Scientist: A phenylalanine sits in a loop beside an otherwise helical site on our target, a STAS domain-containing protein from Actinocrinis.

The target sequence is: MPLDPPASADSGPFDCRVVRDDTAAAVLAACGEIDLSTRDRLLAALTSLFSDRRPLLLDLSQVTFIDCSALRVLQTVHRAHDRFAVVAPSPPVQRLLHLAGARVTVYEGPDAALRALATDRPP

The starting minibinder, 71 residues long, is: MKEEIVRELEEAKKTAEPKVRFDIIYLILSLENDIRVPKKRFRAISERAREKGASEEYKEVLKRIKKGYVN

Predicted structure:
């Protein structure tokens, strides 16, 4: 198929930002494309938010593309952090995660993720 | 070799205090994904290992990582 999707080509440069970092949750928002050239920055940002005391959420709503190397990073983070999940992946990213059989927990949004991941919070 | 280093990091992780344990996880994930560790980050990791009194085994593993896997 020709690669000509001009109607929704909205991939800006890669960036990621911490949008929440408190006792209830850490949320990192990424945008653009995640691939061999950007996955190291994603890994570093995610691991800097690791904690025993709160969930870590990766918001992919503004991510337009993920390749196999990036999927592998997400799977390794999922294995390393019990309360890690992806939230709000775009439809094409969600389809890619599903087709690749990625072992990553996914929620539609941060509220659903926080309810599920925070329910076994220790006193 | 990388597989041996990861195995030793996994062992060190079991008894590390939280800040050191998260450093170890970062190192493991970087090695497993063939991502080189930035020099500034590695220096901070090494300093924390000394400040927190991390095991000699872990400190020796860090020296091996420095030789082959740090930018």
């Amino acid at each position: 198929m020709p690669l000509d999707p001009p109607a929704s080509a909205d991939s800006g440069p890669f960036d990621c930002r911490v949008v929440r970092d408190d006792t209830a949750a850490a949320v990192l928002a990424a945008c653009g494309e995640i691939d061999l050239s950007t996955r190291d920055r994603l890994l570093a940002a995610l691991t800097s938010l690791f904690s025993d005391r709160r969930p870590l959420l990766l918001d992919l709503s503004q991510v337009t593309f993920i390749d196999c190397s990036a999927l592998r990073v997400l799977q390794t983070v999922h294995r390393a952090h019990d309360r890690f999940a992806v939230v709000a992946p775009s439809p094409p990213v969600q389809r890619l995660l599903h087709l690749a059989g990625a072992r990553v927990t996914v929620y539609e949004g941060p509220d659903a993720a926080l309810r599920a991941l925070a329910t076994d919070r220790p006193p | 070799m990388k597989e041996e280093i990861v195995r030793e990091l996994e062992e060190a992780k079991k008894t590390a205090e939280p800040k050191v344990r998260f450093d170890i996880i970062y190192l493991i994930l970087s090695l497993e994904n063939d991502i080189r560790v930035p020099k500034k980050r590695f220096r901070a990791i090494s300093e924390r290992a000394r400040e927190k009194g991390a095991s000699e085994e872990y400190k020796e593993v860090l020296k091996r990582i420095k030789k082959g896997y740090v930018n």

How do they meet?

Colleague: Every structure and binding outcome here is predicted by computation, not measured. That phenylalanine, target F50, meets binder F22 and I25 on helix 2. Along the same helix, R21 forms a salt bridge with target D52, Y26 rests on A44 and T47, and L29 lies against L43, T76, V77 and A80. Binder N33 hydrogen bonds to R39 and T76, and I35 in the following loop contacts R39, D40 and L43.

Scientist: In the first round, does F22P gain or lose affinity?

Colleague: It gains predicted affinity and becomes the baseline. The phenylalanine lay against target F50 and S51, whereas proline only grazes T47 and S48. Binder R21 loses its salt bridge, but I25 reaches target T47, and Y26 and P38 pick up target D40, the former by a hydrogen bond. Removing the bulky ring may let the helix settle differently.

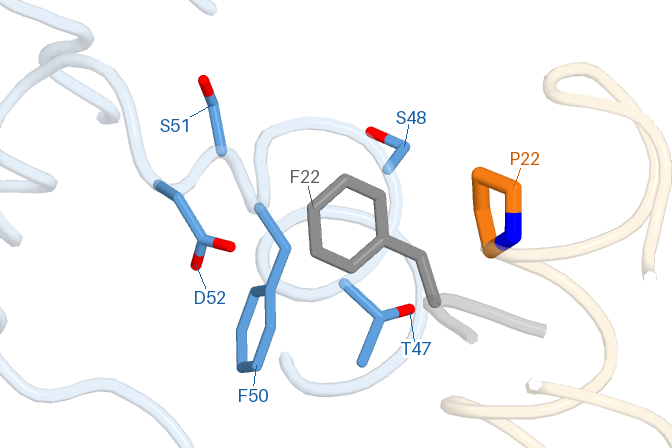
F22P near target T47, S48, F50, S51 and D52, with the old side chain gray, the new one orange and target residues blue. The close-ups each come from a single predicted structure, whose polar contacts are dashed; the text goes by what most predictions agree on, which may be fewer bonds.

Scientist: Is it correct that R41T outperforms the baseline?

Colleague: No, it is predicted to bind far worse. Binder R41, on helix 3, forms a salt bridge with target D40 and leans on A44. Threonine holds no lasting contact, and binder Y26 and P38 also let go of D40. The arginine's reach and positive charge probably matter, and it stays.

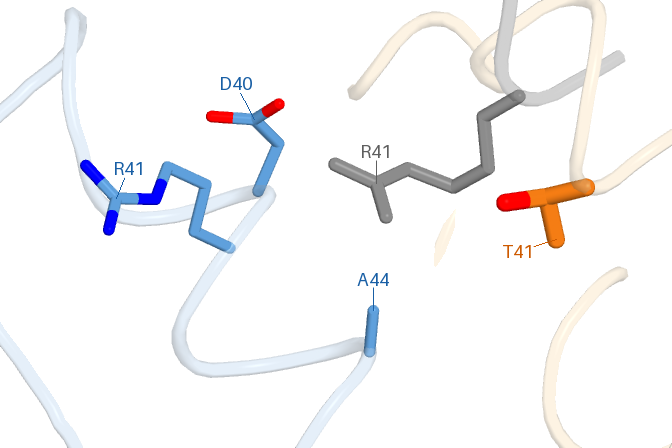
Binder change R41T with target D40, A44 and the target's own R41.

Scientist: L29A: good idea or bad idea for binding?

Colleague: Neither, really. Predicted binding holds about steady, and the baseline keeps leucine. Alanine still touches target L43 and T76 but loses A80. Binder K13 now hydrogen bonds to the A80 backbone, R21 regains D52 and P22 meets F50, while I25 and Y26 give up contacts. These shifts may offset each other.

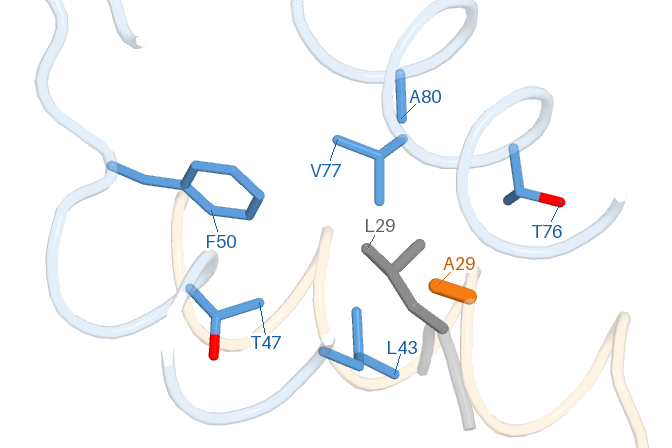
L29A with target L43, T47, F50, T76, V77 and A80.

Scientist: What is the expected outcome of K13F?

Colleague: Probably much weaker binding, so lysine stays. Binder K13, on helix 1, has no stable target contact in the baseline, yet with phenylalanine the binder cannot be placed reliably. The contacts don't explain why.

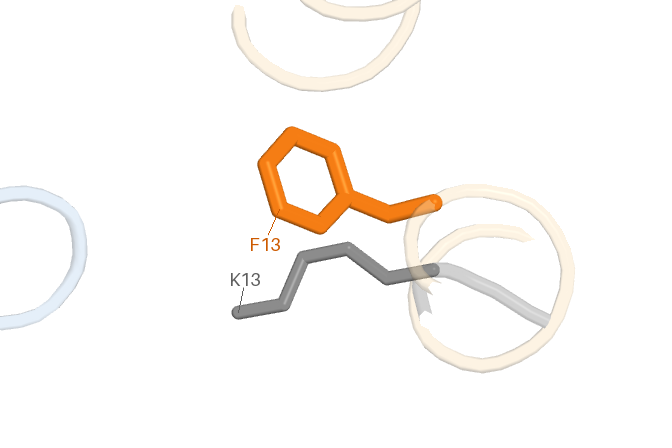
K13F, with no target residue close enough to draw.

Scientist: Does E32I gain or lose affinity against the baseline?

Colleague: It gains, by prediction, so the baseline becomes F22P+E32I. On helix 2, glutamate and isoleucine alike only brush target T76, so no new contact accounts for it. Perhaps an uncharged, hydrophobic side chain suits this edge of the interface.

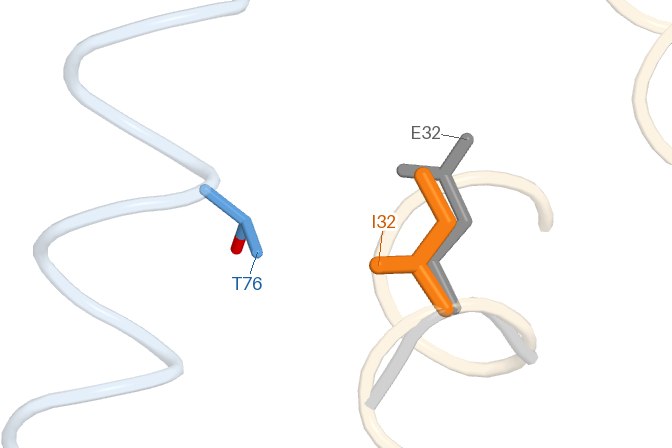
E32I beside target T76.

Scientist: Would K13F outperform this new baseline?

Colleague: No, its modelled binding is again far worse. The lysine still has no steady partner on the target, and the variant again finds no dependable position. Exchanging a charge for a large ring might disturb the binder itself, but that is a guess.

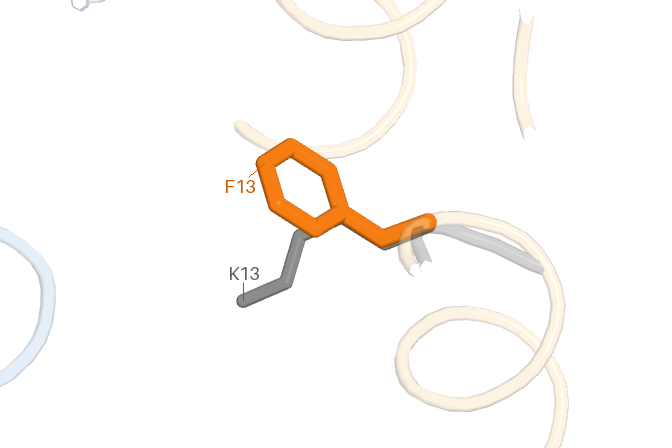
K13F laid onto the earlier design's pose, with no target residue close enough to draw.

Scientist: And L29A on this baseline, good idea or bad?

Colleague: Bad; predicted binding drops, and leucine stays. Binder L29 now touches target L43, T76, V77 and A80, and alanine gives up both V77 and A80. Binder Y26 also leaves A44, although R21 gains D52, P22 gains F50 and I25 gains A80. The leucine may contribute more in this background, which would explain why a previously neutral change now carries a cost.

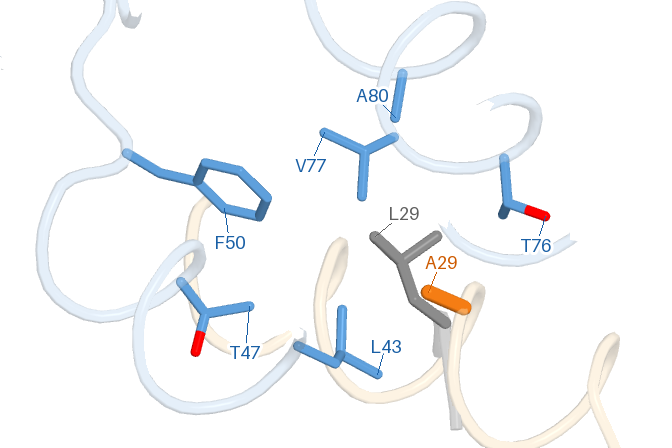
L29A among target L43, T47, F50, T76, V77 and A80.

Scientist: What should we expect from R36P?

Colleague: Probably diminished binding, so it is not kept. Neither residue at this binder loop position engages the target steadily, leaving the contacts silent on the cause. Proline restricts the backbone and might distort the loop carrying I35.

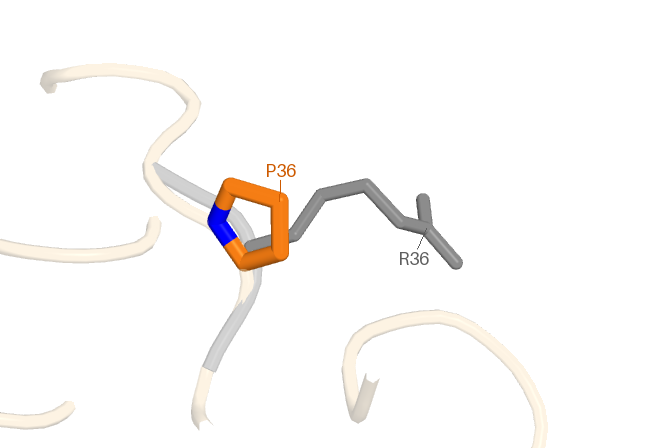
R36P, with no target residue near enough to show.

Scientist: Does D34Q gain or lose affinity?

Colleague: It loses predicted affinity, and aspartate stays. In the same binder loop, both side chains only skim target R39. The negative charge may complement that arginine at a distance or help shape the loop, but the contacts show no difference.

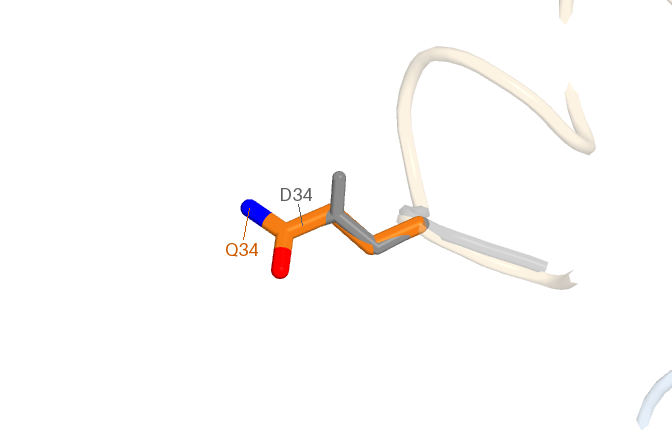
D34Q beside target R39.

Scientist: Is it fair to say N33S beats the baseline?

Colleague: No, it is computed to bind far worse. Binder N33, at the end of helix 2, has a backbone hydrogen bond with target R39, sits against V73 and hydrogen bonds to T76. Serine keeps the T76 bond and touches R72, but loses R39 and V73, while binder L29 slips off V77. The T76 bond alone seems insufficient, and asparagine stays.

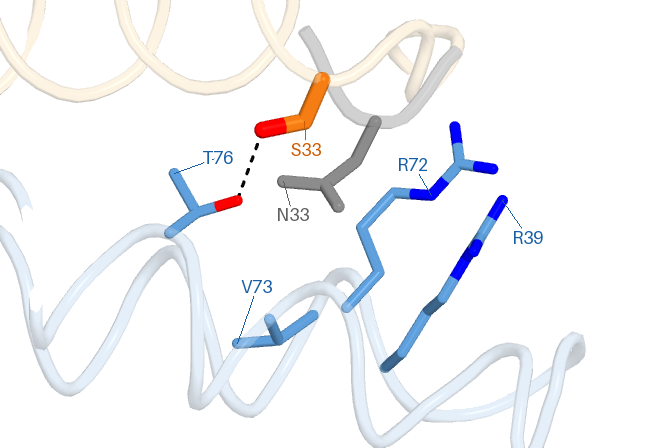
N33S with target R39, R72, V73 and T76.

Scientist: Y26H: good or bad for binding?

Colleague: Bad; predicted binding falls sharply, so tyrosine remains. It covers target L43, A44 and T47, while histidine loses L43 and adds a hydrogen bond to T47. Elsewhere, binder R21 pairs with D52, L29 meets F50 and I32 gains a backbone hydrogen bond with R72. These additions apparently cannot replace the larger ring's hydrophobic coverage.

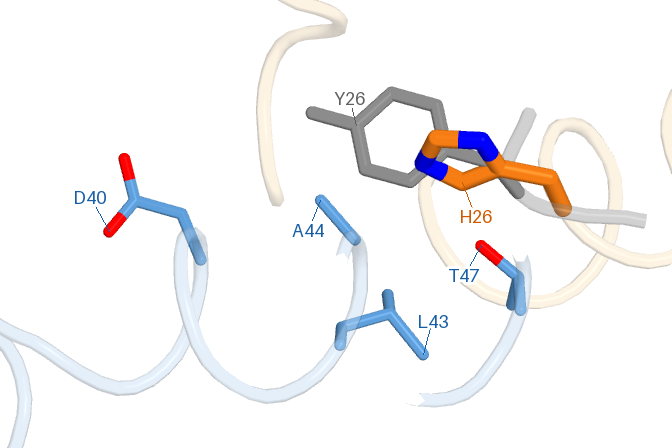
Y26H with target D40, L43, A44 and T47.

Scientist: What is the likely outcome of R41A?

Colleague: Much weaker binding is predicted, and the baseline stands. Binder R41 now just rests on target A44, yet with alanine no trustworthy bound arrangement emerges. Together with threonine, this suggests that short, neutral side chains cannot do the arginine's job.

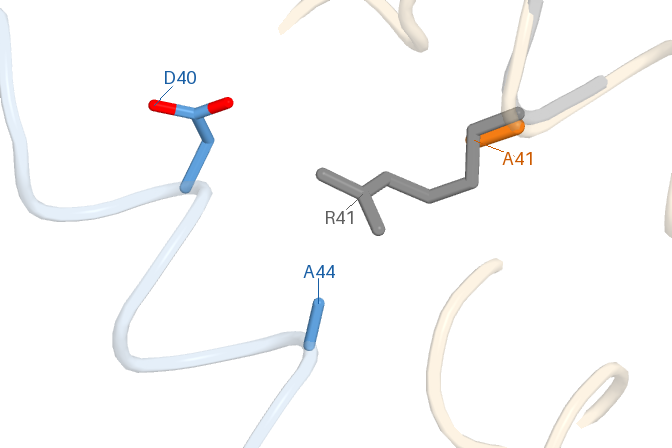
R41A laid onto the earlier design's pose, with target D40 and A44.

Scientist: Does affinity rise or fall with N33W?

Colleague: It falls steeply in the prediction, so the change is dropped. Asparagine ties into target R39, V73 and T76, whereas the tryptophan variant has no reliable placement. The large ring probably cannot fit that spot or reproduce its hydrogen bonding.

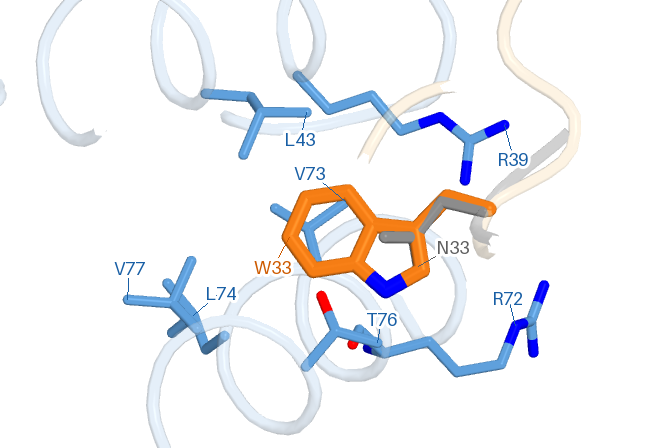
N33W laid onto the earlier design's pose, with target R39, L43, R72, V73, L74, T76 and V77.

Scientist: Does N33R outperform the baseline?

Colleague: No, it is expected to bind far worse, and asparagine stays. No convincing complex forms, so there are no new contacts to compare. Arginine would bring length and positive charge near target R39 and R72. Since smaller and larger replacements both suffer, asparagine's particular size and polar geometry seem to matter.

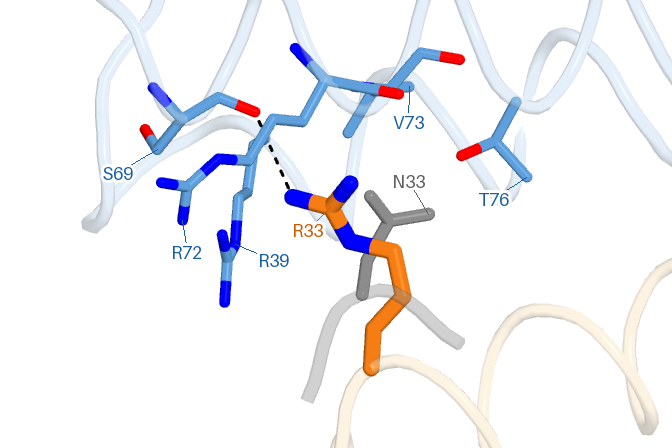
N33R with target R39, S69, R72, V73 and T76.

Scientist: Is L29I a good idea or a bad one?

Colleague: A bad one; modelled binding drops heavily, and leucine is kept. Isoleucine retains target L43, T76 and V77 but misses A80, while binder R21 regains D52 and P22 meets F50. Alanine also misses A80 and suffers less, so that loss cannot be the whole reason. Branching next to the backbone may fit poorly here.

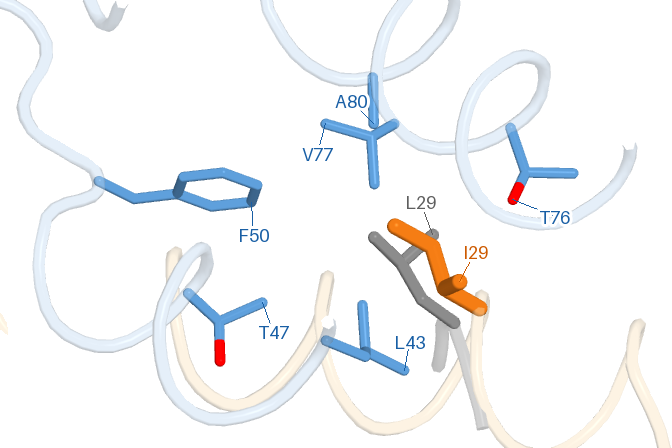
L29I with target L43, T47, F50, T76, V77 and A80.

Scientist: What outcome is expected for I32R?

Colleague: Probably greatly diminished binding, so isoleucine stays. Its light touch on target T76 gives way to no persistent contact. Isoleucine fares better than both glutamate and arginine, hinting that this position dislikes either charge, though such slight contact hardly explains so large an effect.

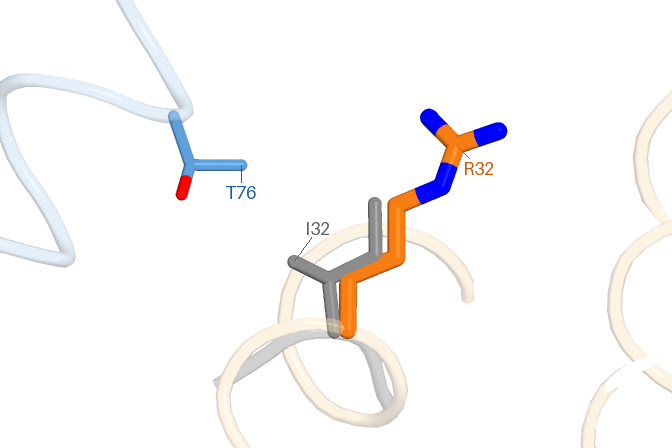
I32R beside target T76.

Scientist: Which design comes out best overall?

Colleague: F22P+E32I, which is predicted to bind far better than the start, with a confidently modelled interface.

Its sequence is: MKEEIVRELEEAKKTAEPKVRPDIIYLILSLINDIRVPKKRFRAISERAREKGASEEYKEVLKRIKKGYVN

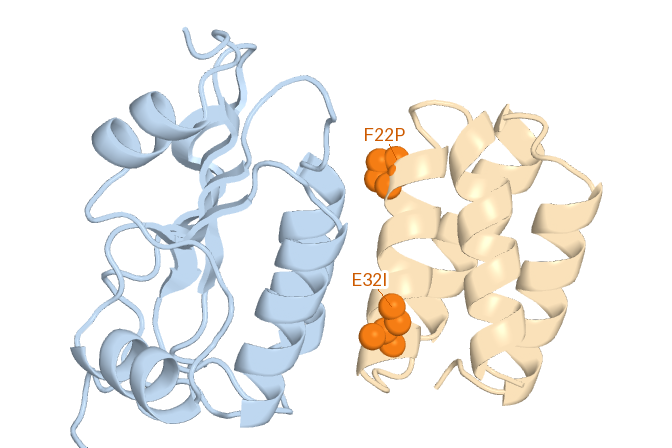
The whole final complex, with the target pale blue, the binder pale orange and the side chains changed by F22P+E32I as orange spheres.

Scientist: So what does this target want from a binder?

Colleague: The predictions favor a helix that lays hydrophobic side chains across the site: I25 on target F50, a large aromatic Y26 over L43, A44 and T47, and leucine specifically at 29, against L43, T76, V77 and A80. They favor a compact, polar N33 bonding to target R39 and T76, with I35 against R39 and D40 and a long, positive R41 over A44. At the binder's margins, they prefer proline to phenylalanine at 22, and isoleucine to a charged residue at 32.

They disfavor resizing binder N33, shortening R41, histidine at 26, isoleucine at 29 and, in the final background, alanine there too. K13F, D34Q and R36P are also worth avoiding, although those positions have little or no target contact. Nor is an added salt bridge enough: no variant that restores the link from binder R21 to target D52 improves predicted binding.